How does a small protein hold on to a helical surface where greasy side chains sit right beside acidic ones? It has to cover the hydrocarbon without leaving those charges cut off from both water and a partner. That is the problem at this site on a nuclease from an unclassified Caudoviricetes virus. Every structure and binding outcome here is computed, and none has been measured.

Here is the target, possibly one domain of the full protein: MANSKFKCSSCKEYFPQAQKIRTNGGNFCSKECSRQKQNKRQANDFKKSKERKSGAPTVEQERAWLDQIAQFVASNGSYPRGSKGKWQHHHLFGRKARHAGKEIGRWAVLPIEFKFHDISSSDPKNITNFPKNYVEAFGSDIHQFLVMCQEIEADQGHLEIPQDILETIAGLG

And here is our starting minibinder: MSSLERKIERLLQRLARIDRRLAEAMASGSPNSPKISFLEFMRDVLYERIHELMRRLAEERREERRQ

Predicted starting complex, target first:
Amino acid sequence: MANSKFKCSSCKEYFPQAQKIRTNGGNFCSKECSRQKQNKRQANDFKKSKERKSGAPTVEQERAWLDQIAQFVASNGSYPRGSKGKWQHHHLFGRKARHAGKEIGRWAVLPIEFKFHDISSSDPKNITNFPKNYVEAFGSDIHQFLVMCQEIEADQGHLEIPQDILETIAGLG
Amino acid sequence: MSSLERKIERLLQRLARIDRRLAEAMASGSPNSPKISFLEFMRDVLYERIHELMRRLAEERREERRQ
Repeated sequence: MANSKFKCSSCKEYFPQAQKIRTNGGNFCSKECSRQKQNKRQANDFKKSKERKSGAPTVEQERAWLDQIAQFVASNGSYPRGSKGKWQHHHLFGRKARHAGKEIGRWAVLPIEFKFHDISSSDPKNITNFPKNYVEAFGSDIHQFLVMCQEIEADQGHLEIPQDILETIAGLG
Repeated sequence: MSSLERKIERLLQRLARIDRRLAEAMASGSPNSPKISFLEFMRDVLYERIHELMRRLAEERREERRQ
């Protein structure tokens, strides 16, 4: 039966129950802490809204997409086709790329084996340091990405990358 | 059925879905639709992959007969 205290959702310190300001955003020790938490939430909501308008993934969408890619690699290996070594996320166009008004950069991800992607690698077929050699030996990264997407959908029954984004990327191939 | 045969079957099912979506898009009457161009491209990319896997399957079956 307690003279227990509560933890303020903003400042994370403990206060008597009599001081509690209860809101749908949490329990607060003061109106100031409640306002600070609400301001932070509003900024996050604005950022998420802007990302949806531009086509960029939310944090949750990006995690789901990268998880879907990791499942593909676990079953099929990474690129070049069937690679079983350590791999990295290769952003086909860079993380902030835009095309046709869509932010495609964070979506356009291909899992490439470390020696063929990492900038520190001396491999002569490394896509970062010798992109023409990679394409000559293995084919284009965009083509590999598009095949991967279709295999993911066939194997997993759905595709986290939005259709309009996939169409935009395919227009670049 | 081998895992390779299962993979080929799943990709053939996807190819059939693309063909249905193409027929639907063509029936709505816009021959220059970006959707039609996208589906045709994705079909061609998928078709090339299916043929690659079929060649690999034929090689696997040939090796099994030699052993």

The binder lays two helices against the site. It has 67 residues, and every higher residue number we meet belongs to the target. Each variant is made from the best design so far, which we call the parent.

We begin with two mutations, Met26 to Glu and Leu46 to Val. Met26 has no lasting contact with the target, while Leu46, on the second helix, rests against the target's Gln150. Computed binding goes down sharply, and the model cannot place the binder reliably. Valine may be too short to reach Gln150, and it suits a helix less well, but either mutation could be responsible.

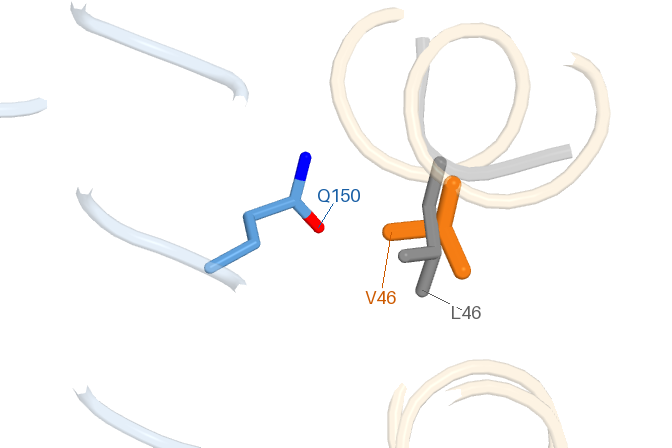
Leu46 to Val is laid onto the parent's pose beside Gln150, with the old side chain gray, the new one orange and the target blue. The close-ups each come from a single predicted structure, whose polar contacts are dashed; the text counts only contacts that most of the models share.

Next come Arg21 to His and Arg49 to Asp. Arg21 has no steady partner. Arg49 touches the target's Val147 and forms a salt bridge with Glu151, though it also lies near the positive Arg81. This variant is a far poorer predicted binder, with no dependable pose. Aspartate plausibly turns the attraction to Glu151 into repulsion, although its effect is not isolated.

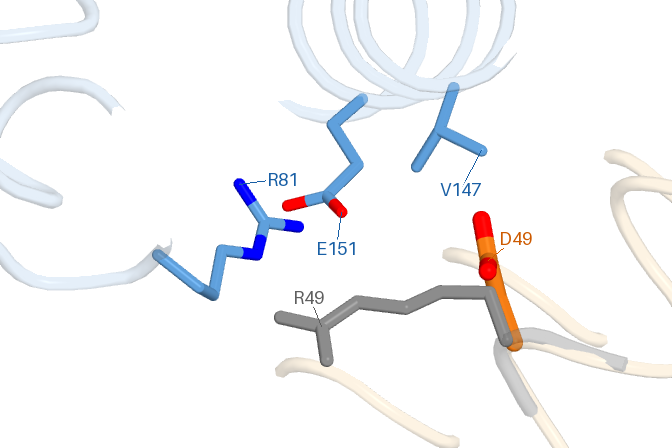
Arg49 to Asp is overlaid on the parent's pose, with target Arg81, Val147 and Glu151.

Now take Glu63 to Arg, toward the end of the second helix and clear of the target. Computed binding is essentially unchanged. The arginine finds no partner either, which probably explains why the charge reversal matters so little. We keep the parent.

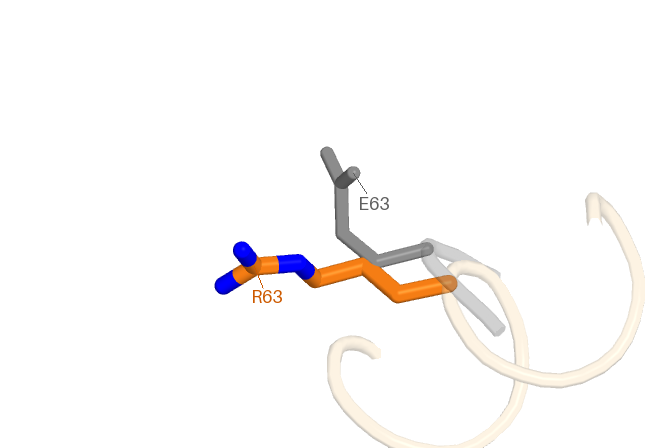
Glu63 to Arg has no target residue near enough to draw.

What about Leu46 to Gly, at the position that leans on the target's Gln150? By the model, this variant is less likely to bind, and its placement is uncertain. Glycine has no side chain to offer Gln150 and makes a helix more flexible, and both effects could contribute.

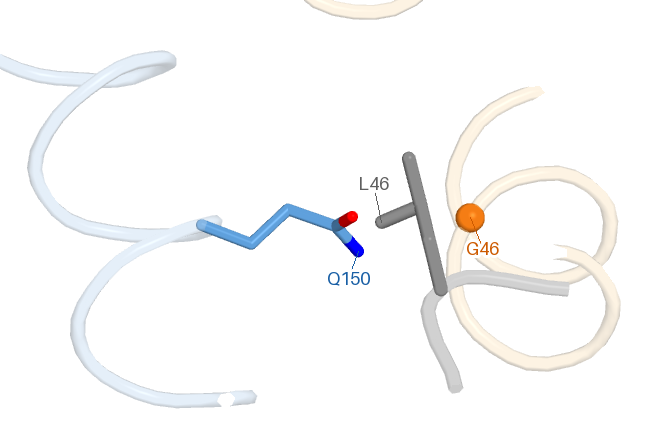
Leu46 to Gly is shown beside target Gln150.

Arg49 to Glu changes only the residue that meets the target's Val147 and Glu151. Computed binding falls steeply, and no convincing complex emerges. We might have expected an acid to suit nearby Arg81, but facing Glu151 seems to matter more.

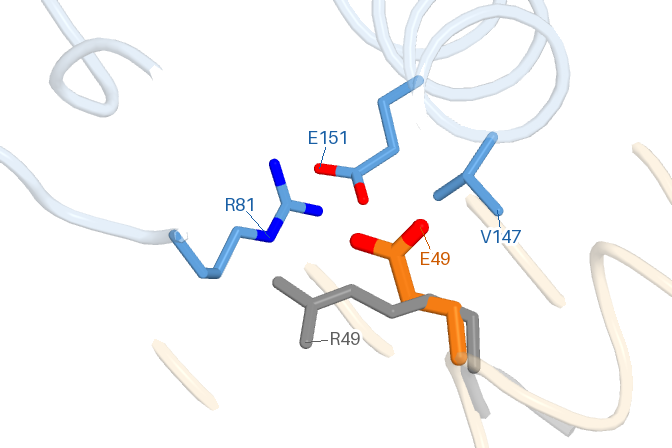
Arg49 to Glu is laid onto the parent's pose among target Arg81, Val147 and Glu151.

One helical turn away, we have Val45 to Trp. The valine sits against the target's His143 and Val147. The result is a poorer predicted binder that the model cannot dock with confidence. The large indole ring probably needs more room than this spot offers.

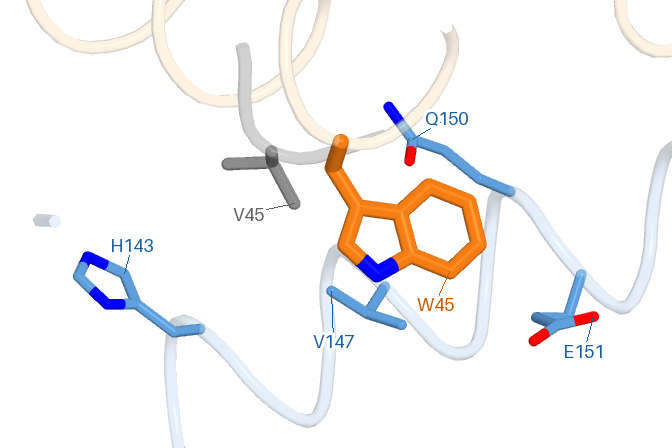
Val45 to Trp appears with target His143, Val147, Gln150 and Glu151.

Val45 to Ile replaces that same valine over His143 and Val147. This variant is far more likely to bind, by the model, and becomes the parent. Isoleucine keeps both contacts and also reaches the target's Leu146. Meanwhile, the binder's Phe41 picks up His143 and Gly173, and Arg49 is no longer close to Arg81. One extra carbon seems to fill a hydrophobic gap too small for tryptophan.

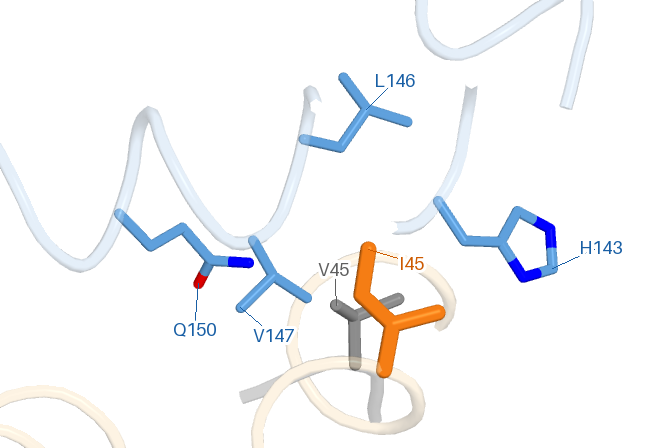
Val45 to Ile appears with target His143, Leu146, Val147 and Gln150.

With Ile45 in place, consider Phe38 to Trp. The phenyl ring lies across the target's Leu166, Glu167 and Ala170. We get a much poorer predicted binder, without a trustworthy pose. Both residues are aromatic, so the likely trouble is the size and shape of the larger ring.

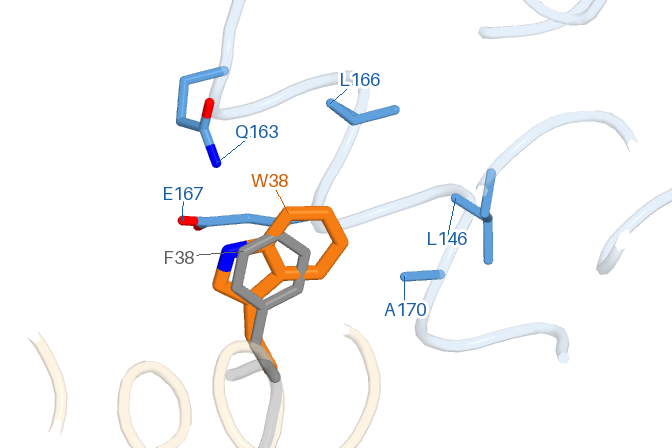
Phe38 to Trp is drawn with target Leu146, Gln163, Leu166, Glu167 and Ala170.

Over on the first helix, we have Arg14 to Tyr. The arginine lies along the target's Gln150 and Glu153, with a hydrogen bond to the former and a salt bridge to the latter. Computed binding goes up, and we carry Tyr14 forward. Tyrosine covers both residues, adds Ala154 and hydrogen bonds to Glu153. Elsewhere, the binder's Lys35 gains a salt bridge to Glu167, while Lys7 loses its bridge to Asp155 and Arg10 leaves Ala154. The ring may provide broader packing while its hydroxyl still satisfies the acid.

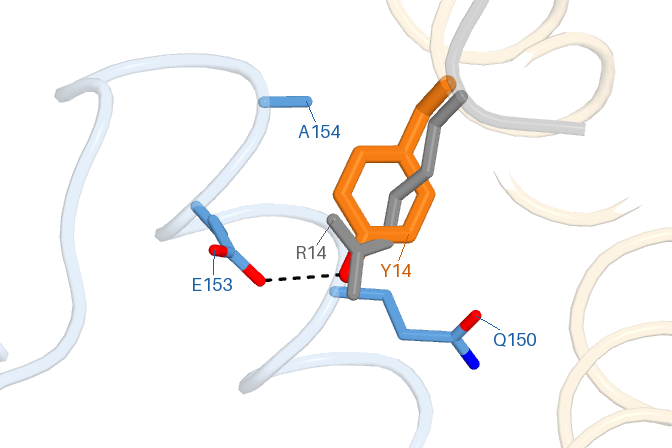
Arg14 to Tyr is shown against target Gln150, Glu153 and Ala154.

The next variant pairs Met42 to Gln with Leu46 to Asp. Met42 touches the target's Leu146 and Gln150, with a backbone hydrogen bond to the latter, and Leu46 also meets Gln150. By the model, it is much less likely to bind, and its position is unresolved. Burying polar groups where nonpolar ones sat is probably costly, though we cannot divide the blame.

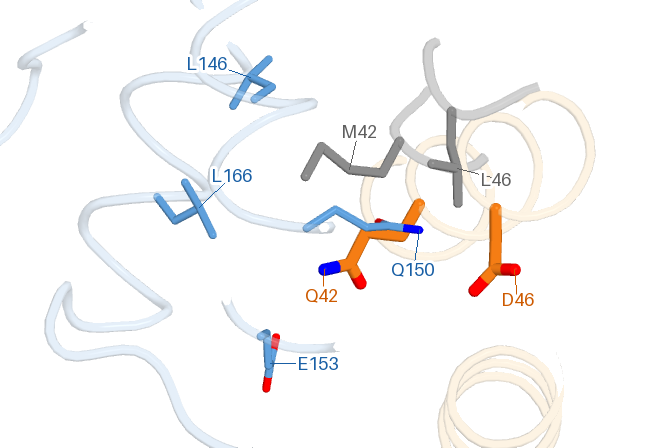
Met42 to Gln and Leu46 to Asp appear with target Leu146, Gln150, Glu153 and Leu166.

Then we have Arg17 to Val with Met42 to Glu. In this parent, Arg17 forms a salt bridge with the target's Glu153, and Met42 lies over Leu146 and Gln150. Computed binding drops a long way, leaving no reliable structure of the complex. The cause could be the lost bridge, a charge pressed against Leu146, or both.

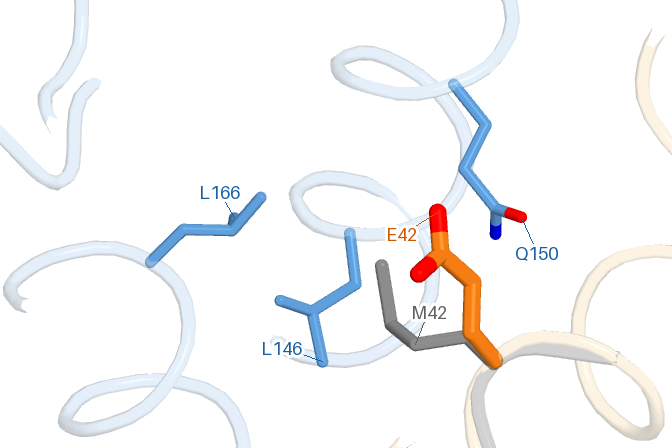
Met42 to Glu is overlaid on the parent's pose, with target Leu146, Gln150 and Leu166.

Now combine Leu46 to Phe with Arg49 to Asp. The leucine contacts the target's Gln150, and the arginine contacts Val147 and Glu151. This is a far poorer predicted binder, which the model cannot position securely. That fits the earlier acids at position 49, and leaves the effect of phenylalanine unknown.

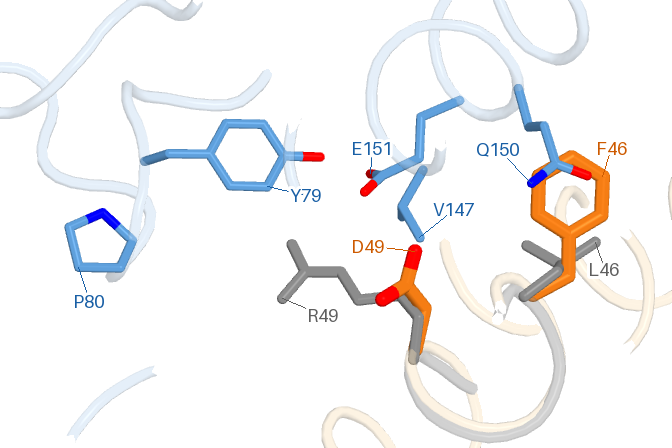
Leu46 to Phe and Arg49 to Asp are laid onto the parent's pose near target Tyr79, Pro80, Val147, Gln150 and Glu151.

Back on the first helix, take Arg10 to Pro and Arg21 to Gln. Arg10 now pairs with the target's Asp155, while Arg21 has no regular contact. Computed binding goes down. Proline touches Ala154, Gln21 remains unengaged, and the binder's Lys7 loses its bonds to Asn76 and Glu151. Proline lacks the backbone NH that a helix relies on, so it may distort the turn carrying Lys7, though it is not tested alone.

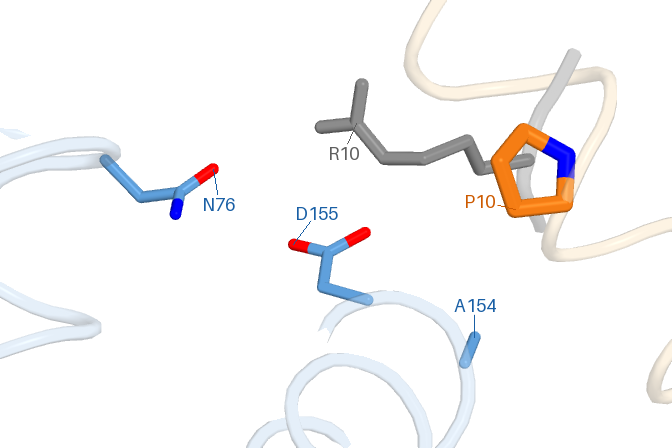
Arg10 to Pro is drawn with target Asn76, Ala154 and Asp155.

Lys7 to Glu changes that lysine itself, which in the parent has a hydrogen bond to the target's Asn76 and a salt bridge to Glu151. The model finds this variant far less likely to bind and settles on no clear pose. Repulsion from Glu151 is again a reasonable explanation.

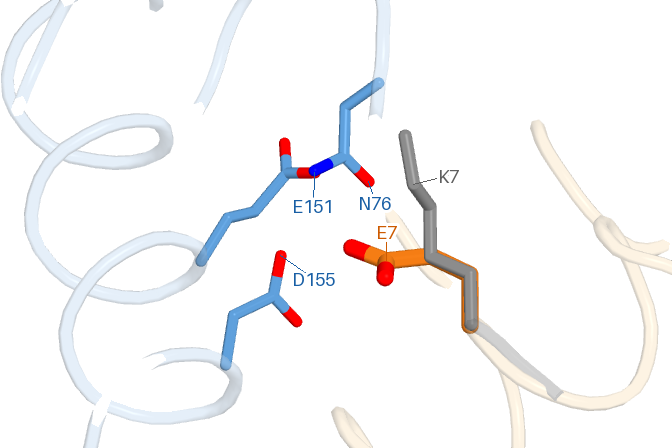
Lys7 to Glu is overlaid on the parent's pose beside target Asn76, Glu151 and Asp155.

Ala16 to Gly alters a first-helix residue with no stable target contact. Computed binding stays about level, and the parent stands. Glycine makes no steady contact either, and the helix apparently tolerates it here.

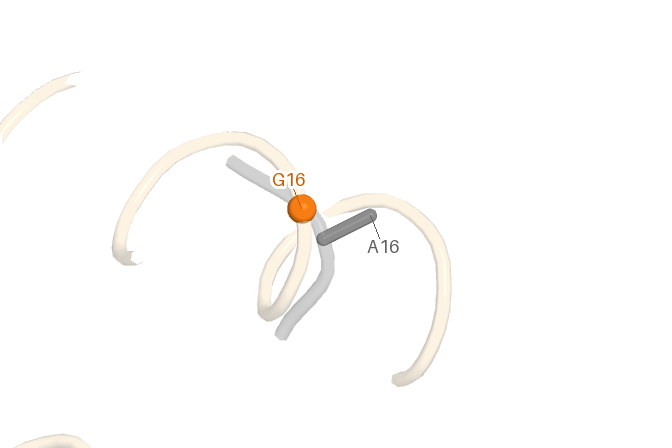
Ala16 to Gly is shown with no target residue in drawing range.

Consider Leu15 to Lys together with Arg49 to His. Leu15 does not engage the target, while Arg49 touches Val147 and bridges to Glu151. This variant is a better predicted binder, and both mutations are kept. His49 rests on Val147 and Glu151 and hydrogen bonds to the latter, while Lys15 finds no steady partner. The binder's Phe41 gives up His143, and Ile45 gives up Val147. A hydrogen bond apparently can stand in for the salt bridge, but the contacts do not clearly explain the gain, and neither mutation can take sole credit.

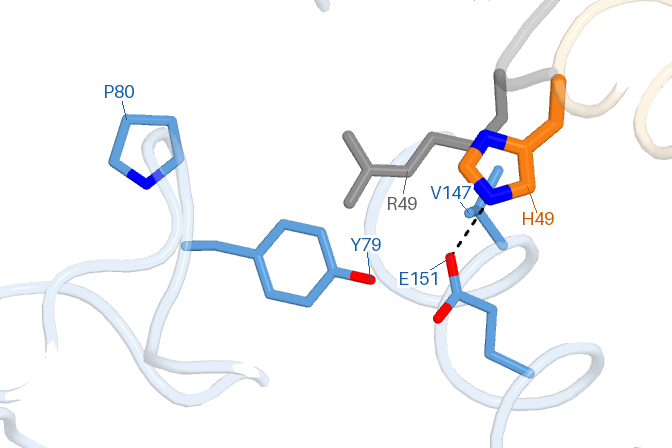
Arg49 to His appears with target Tyr79, Pro80, Val147 and Glu151.

That variant is the best overall, and a far better predicted binder than the start, with a confidently modelled interface. It carries Arg14 to Tyr, Leu15 to Lys, Val45 to Ile and Arg49 to His.

Here is its sequence: MSSLERKIERLLQYKARIDRRLAEAMASGSPNSPKISFLEFMRDILYEHIHELMRRLAEERREERRQ

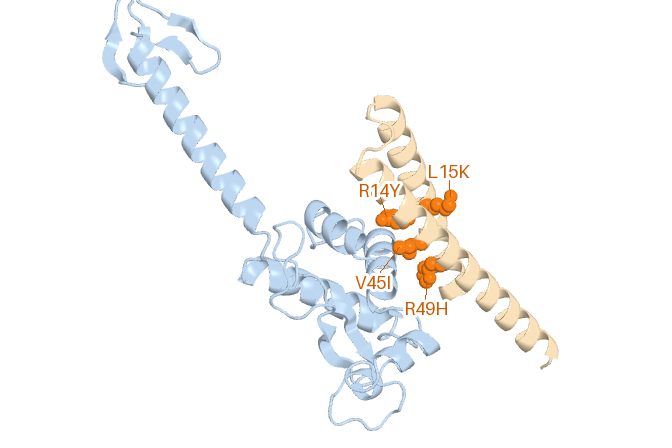
The whole final complex has the target in pale blue and the binder in pale orange, with side chains that differ from the start as orange spheres.

So what does this target want? The predictions favor a closely fitted nonpolar stripe on the binder's second helix. Phe38 and Phe41 gather around the target's Ala170, Met42 and Ile45 cover Leu146, and Leu46 rests on Gln150. Size appears to matter, with isoleucine preferred to both valine and tryptophan at position 45.

Beside that stripe, they favor positive charges or hydrogen bond donors facing the target's acids: Lys7 and His49 at Glu151, Arg10 at Asp155, and the aromatic Tyr14 at Glu153. They disfavor acids at binder positions 7 and 49, tryptophan at 38 and 45, and glycine at 46. On the weaker evidence of paired mutations, they also argue against polar replacements at 42 and 46, and against proline at 10.